The target was an Rrf2 family protein from Desulfovibrio.

Target sequence: MRFSTRTRYGLRFLLRLAAQPKDSLLQLGQVAREENISSGYLEQIVRALKPLGILRAVRGSGGGYALAKDPSEINMEDVFLHLEGEIAPVRCLTKGRCCQREQQCSTRGFWKELDGHIRGFLQQHTLREIIESEKHSASGGNYVEL

Starting minibinder: GRLVRRFIRAAKIRNARQRRALYRAFLRSGGSYRRTIRALQRAGVTEDDFYAALDSFEDVEEIKEFERELAREARRELQ

In silico complex, binder last:
């Protein structure tokens, strides 16, 4: 199981928003340049995050994005689901009615337990906690050239 | 090129109309995925198939090369 580039860069985008000075807006052009991705690709990532209600957008020249919620209110399970779509380890755990042949799957209990751990991990983490974890793992989490 | 053919196959783009929709929308919009998806939906390609194909790329370097290939091919096809 490997998370997509969209998920990885979506998380990085949220971290950039969280690092913004209070009342400032982050311009997508700046992010696209700094992340070395096209503006079109970045727009796609932003669009995937909009249904979460965690972004505040200001249109027009000089506009940009900011978080609409405190990082402690932004749940990682919701973020990952919107960026990646399906995060279940096997298809029979896909939301919306599991396998119609449940009695045929001798390993379903194992996969359900694994899915529970993955979702539980994401559900118990907020964007705030990722920010705090980054501080412990690296100096500020940004590349610094002295 | 190879990345565009891979994308077309993965997105289940099956005919010339759908392929032209991809080319025309991407080129004319300056690389807007939103407008490209809309054009493909009108031609019968689902948003889910589009995303699955896009998300199958291994890293951002593949995505950038795909975008360059697509632009080059679109310019050739639409001239």
């Amino acid at each position: 199981m490997r998370f997509s580039t969209r998920t990885r860069y979506g998380l990085r985008f949220l971290l950039r928003l969280a690092a913004q000075p209070k009342d400032s807006l982050l311009q997508l052009g700046q992010v696209a340049r700094e992340e070395n991705i096209s503006s079109g690709y970045l727009e796609q990532i932003v669009r995937a995050l909009k249904p979460l209600g965690i972004l505040r957008a200001v249109r027009g020249s000089g506009g940009g994005y900011a978080l609409a919620k405190d990082p402690s209110e932004i749940n990682m399970e919701d973020v990952f689901l919107h960026l990646e779509g399906e995060i279940a380890p096997v298809r029979c755990l896909t939301k919306g009615r599991c396998c119609q042949r449940e009695q045929q799957c001798s390993t379903r209990g194992f996969w359900k337990e694994l899915d529970g751990h993955i979702r539980g991990f994401l559900q118990q983490h907020t964007l705030r906690e990722i920010i705090e974890s980054e501080k412990h793992s690296a100096s500020g989490g940004n590349y610094v050239e002295l | 090129g190879r990345l565009v053919r891979r994308f077309i196959r993965a997105a289940k783009i099956r005919n010339a109309r759908q392929r032209r929709a991809l080319y025309r929308a991407f080129l004319r919009s300056g690389g807007s995925y939103r407008r490209t998806i809309r054009a493909l939906q009108r031609a019968g390609v689902t948003e889910d198939d589009f995303y699955a194909a896009l998300d199958s790329f291994e890293d951002v370097e593949e995505i950038k090369e795909f975008e360059r290939e697509l632009a080059r091919e679109a310019r050739r096809e639409l001239q």

All structures were predicted, and every outcome was computed from those models rather than measured.

The first mutant, D55L, replaced a binder aspartate in helix 4 that lay against target S4 and formed a salt bridge with target R6. The predicted effect was strongly negative, and the start remained the working design. The binder could no longer be placed with confidence, probably because leucine cannot pair with the arginine's positive charge.

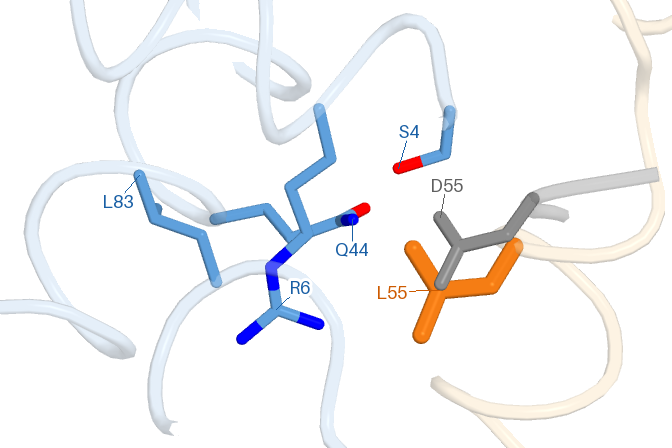
Binder swap D55L with target S4, R6, Q44 and L83, showing the old side chain in gray, the new one in orange and target residues in blue. These views use one predicted model apiece and draw its polar contacts as dashes; the description keeps to bonds found in a majority of the models.

F57L+E67A changed a loop phenylalanine that grazed target T5 and a helix 5 glutamate that hydrogen-bonded to target S38. This pair had a large negative predicted effect and gave no reliable binding mode. Alanine's inability to keep the hydrogen bond was a plausible cause, although this mutant alone could not separate the swaps.

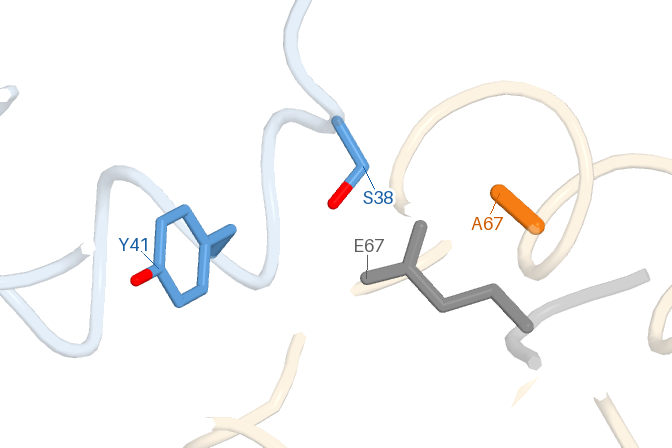
Binder swap E67A beside target S38 and Y41.

I37L+F57L combined the same loop swap near target T5 with a change at binder I37, a helix 3 residue without a lasting target contact. The predicted effect was positive, and this became the working design. Binder L37 stayed clear of the target and L57 only brushed T5, so the contacts did not explain the gain. The result did suggest that E67A had been the damaging half of the previous pair.

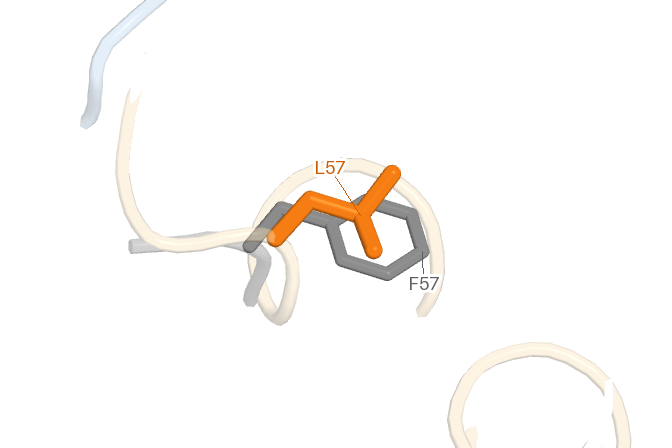
Binder swap F57L, with no target residue near enough to be drawn.

Y33M removed a helix 3 tyrosine that rested on target G40, Y41 and Q44. Relative to the working design, the predicted effect was sharply negative. No dependable complex emerged, suggesting that a flexible methionine could not replace the broad, rigid ring on this target helix, where glycine leaves room for close approach.

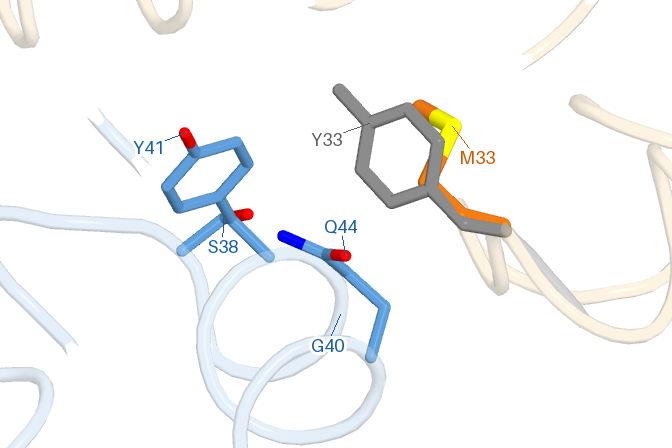
Binder swap Y33M, laid onto the earlier design's pose, with target S38, G40, Y41 and Q44.

In D48R+K64N, the helix 4 aspartate had no steady partner, while the helix 5 lysine leaned on and hydrogen-bonded to target N36. Together the swaps had a positive predicted effect, and both were carried forward. Binder N64 bonded to the backbone of target N36, and binder R48 sat near the like charge of target R97. A short amide may suit that loop better than a long lysine, but neither swap was tested alone.

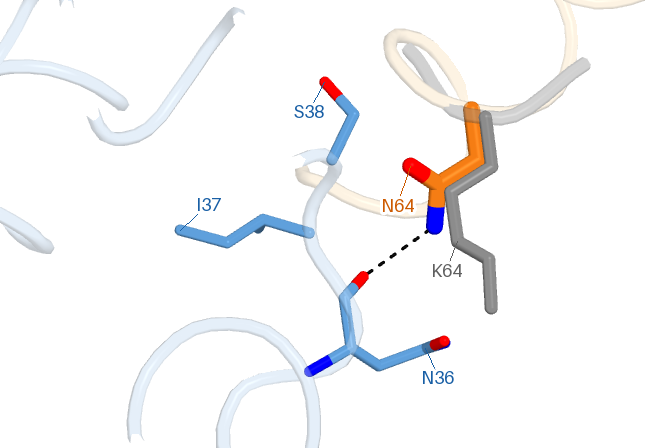
Binder swap K64N alongside target N36, I37 and S38.

Y51Q altered a helix 4 tyrosine that, in the working design, lay against target R6. Its predicted effect was negative. Glutamine still touched R6 and added a hydrogen bond to it, which apparently did not make up for losing an aromatic face beside the arginine.

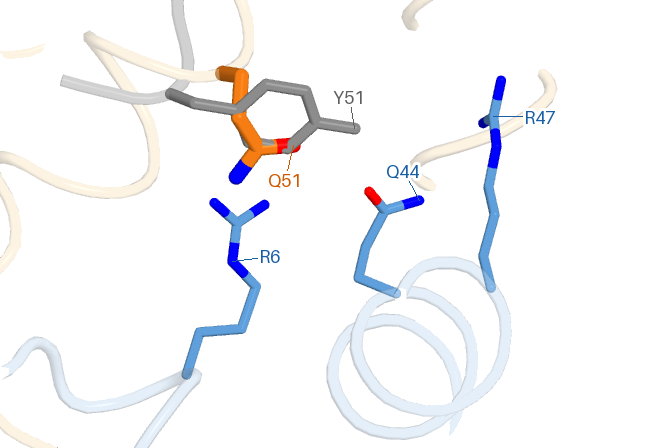
Binder swap Y51Q with target R6, Q44 and R47.

L57F+E67I restored phenylalanine where the loop leucine skimmed target T5, and replaced the glutamate bonded to target S38. The predicted effect was strongly negative, leaving the binder's position uncertain. Since F57 had supported a defined interface at the start, the likelier cause was isoleucine, whose side chain, like alanine's, cannot accept a hydrogen bond.

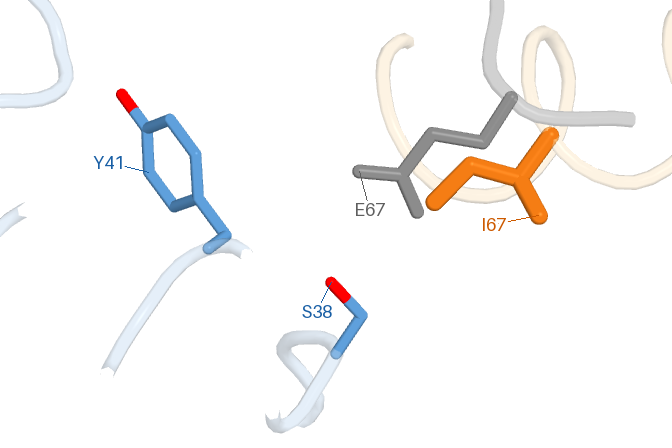
Binder swap E67I near target S38 and Y41.

V60Q+I63Y changed two hydrophobic residues of helix 5, the valine contacting target Y9 and I37 and the isoleucine contacting target T5 and Y41. A large negative effect was predicted, with no trustworthy placement. Burying a polar amide or crowding in a tyrosine could each have disrupted this patch.

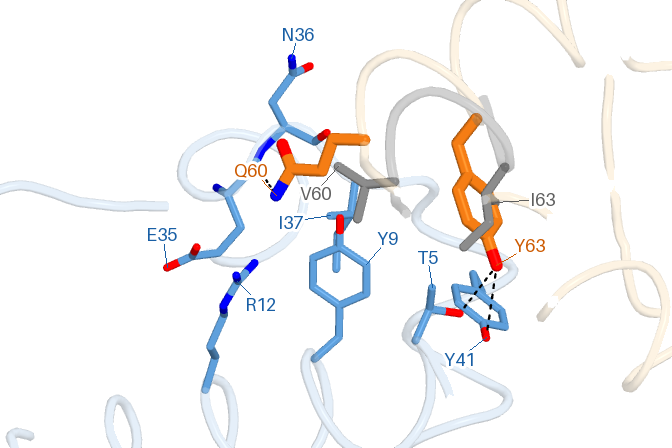
Binder swaps V60Q+I63Y among target T5, Y9, R12, E35, N36, I37 and Y41.

L54F+I63M replaced two residues that met target Y41, the helix 4 leucine and the isoleucine that also reached target T5. The predicted effect was heavily negative, and the complex was poorly defined. Both swaps preserved hydrophobicity, so size and shape probably mattered around this target ring.

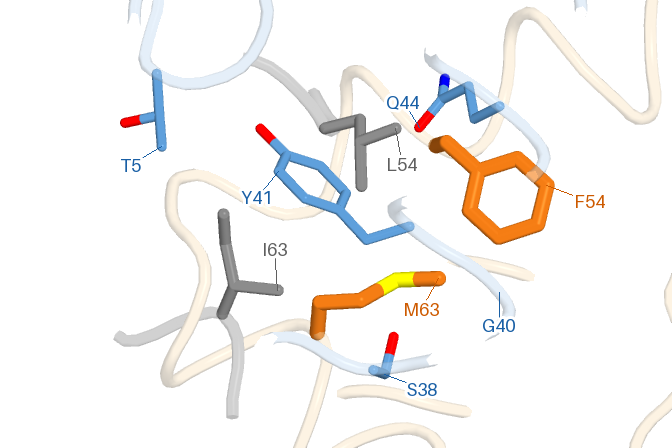
Binder swaps L54F+I63M with target T5, S38, G40, Y41 and Q44.

Y51H+E58Y exchanged the tyrosine on target R6 and a loop glutamate that formed a salt bridge with target R2 and a backbone hydrogen bond to target T5. The predicted effect proved strongly negative. Binder H51 hydrogen-bonded to R6, while Y58 kept the backbone bond and rested on R2 without pairing with its charge. Binder L54 also lost touch with target Y41. The missing salt bridge, the smaller ring at position 51 and the looser packing may all have contributed.

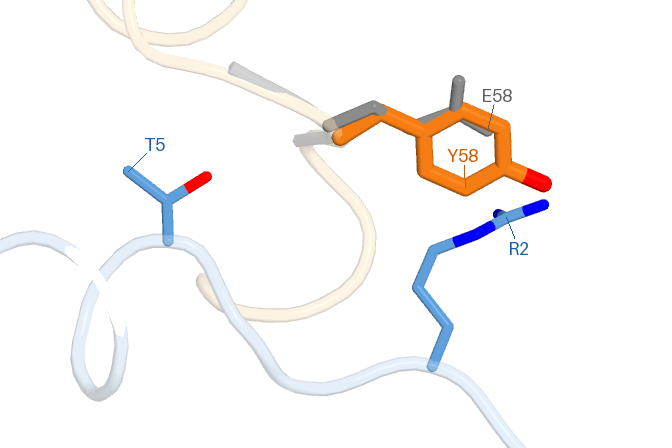
Binder swap E58Y next to target R2 and T5.

Y51E put an acid in place of the tyrosine lying on target R6. This had a negative predicted effect. Despite its complementary charge, the glutamate scarcely reached R6, implying that this position contributed more through packing than through charge.

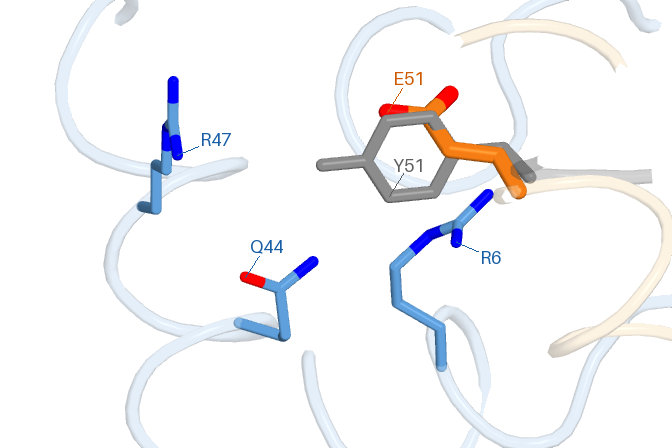
Binder swap Y51E near target R6, Q44 and R47.

Y51L gave the same neighbor of target R6 an aliphatic side chain. Here too the predicted effect was negative. Leucine made only glancing contact with target R6 and Q44, although binder E47 gained a salt bridge with target R47. As amide, acid and aliphatic replacements all fell short, tyrosine's large, flat ring seemed to be the useful feature.

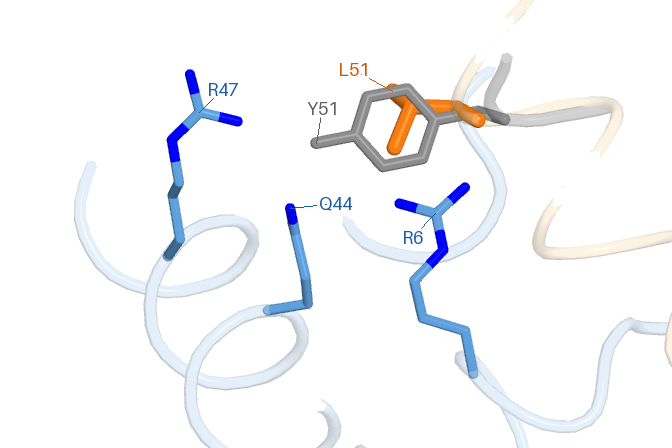
Binder swap Y51L beside target R6, Q44 and R47.

R34S+I63Q replaced a helix 3 arginine that had no persistent target contact and the isoleucine seated on target T5 and Y41. The predicted effect was severely negative, and no credible docking remained. Introducing a polar group at the hydrophobic contact of position 63 was the more likely cause, though it was not isolated.

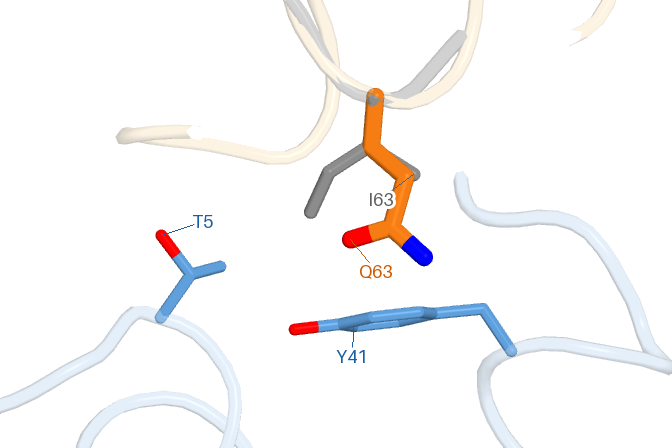
Binder swap I63Q, laid onto the earlier design's pose, with target T5 and Y41.

L54Y+V60Y substituted tyrosines for the leucine on target Y41 and the valine on target Y9 and I37. Their predicted effect was large and negative, with the binding mode unresolved. One or both rings were probably too bulky for spaces that smaller aliphatic groups had filled.

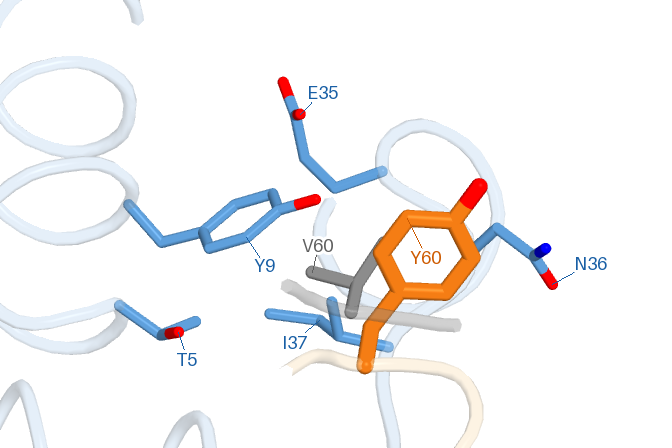
Binder swap V60Y among target T5, Y9, E35, N36 and I37.

E58K+I63L reversed the charge paired with target R2 and moved the branch point of the side chain touching target T5 and Y41. The predicted effect was strongly negative, and the binder found no convincing position. Repulsion between lysine and R2 offered a simple explanation, but the altered shape at position 63 could also have mattered.

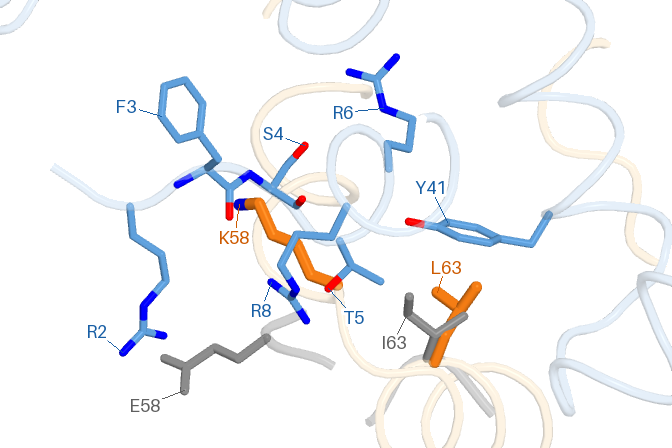
Binder swaps E58K+I63L, laid onto the earlier design's pose, with target residues including R2, T5, R6 and Y41.

R34L placed leucine at the helix 3 arginine that had lacked a steady partner. The predicted effect was positive, and the swap was kept. Binder L34 settled against target E43, Q44 and R47, and binder E47 gained a salt bridge with target R47. Leucine probably covered the hydrocarbon stems of these polar side chains, extending the patch beside binder Y33, while removing a positive charge near target R47.

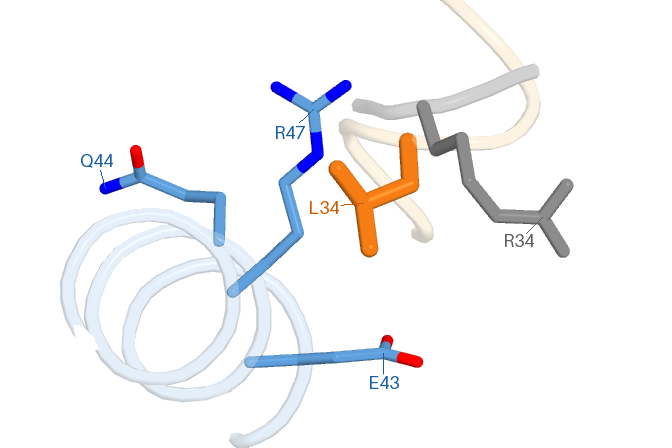
Binder swap R34L with target E43, Q44 and R47.

The best design overall carried R34L+I37L+D48R+F57L+K64N. It ranked far above the start in predicted binding, and its interface was modelled with confidence.

Final sequence: GRLVRRFIRAAKIRNARQRRALYRAFLRSGGSYLRTLRALQRAGVTERDFYAALDSLEDVEEINEFERELAREARRELQ

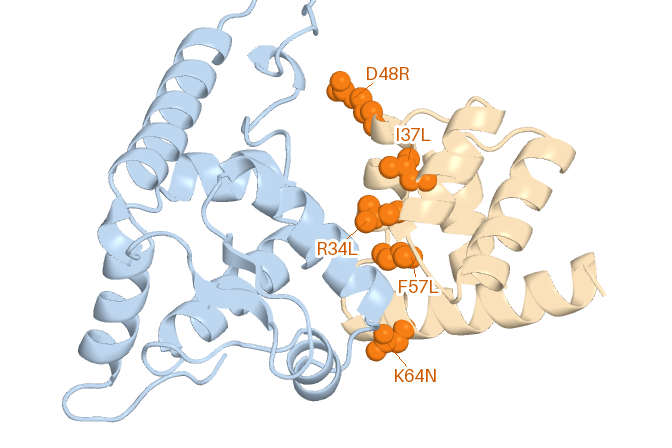
The whole final complex, with the target in pale blue, the binder in pale orange and side chains that differ from the start as orange spheres.

The predictions favored a closely fitted hydrophobic center. Binder Y33 and L34 covered the target helix from G40 to R47, while binder L54, V60 and I63 set aliphatic side chains against target T5, Y9, I37 and Y41. Tyrosine was preferred at binder position 51, against target R6. Around this center, the favored design used acids at positions 47, 55 and 58 to pair with target R47, R6 and R2, respectively, and its N64 and E67 hydrogen-bonded to target N36 and S38. Binder R48 paired with target E86 in the final model but remained near target R97, so its own value was uncertain.

The models disfavored losing the tyrosine at binder position 33 or 51, or the acid at 55. They also argued against removing the acids at 58 and 67 and against bulkier, more polar or reshaped side chains at 54, 60 and 63, although that evidence came only from paired swaps.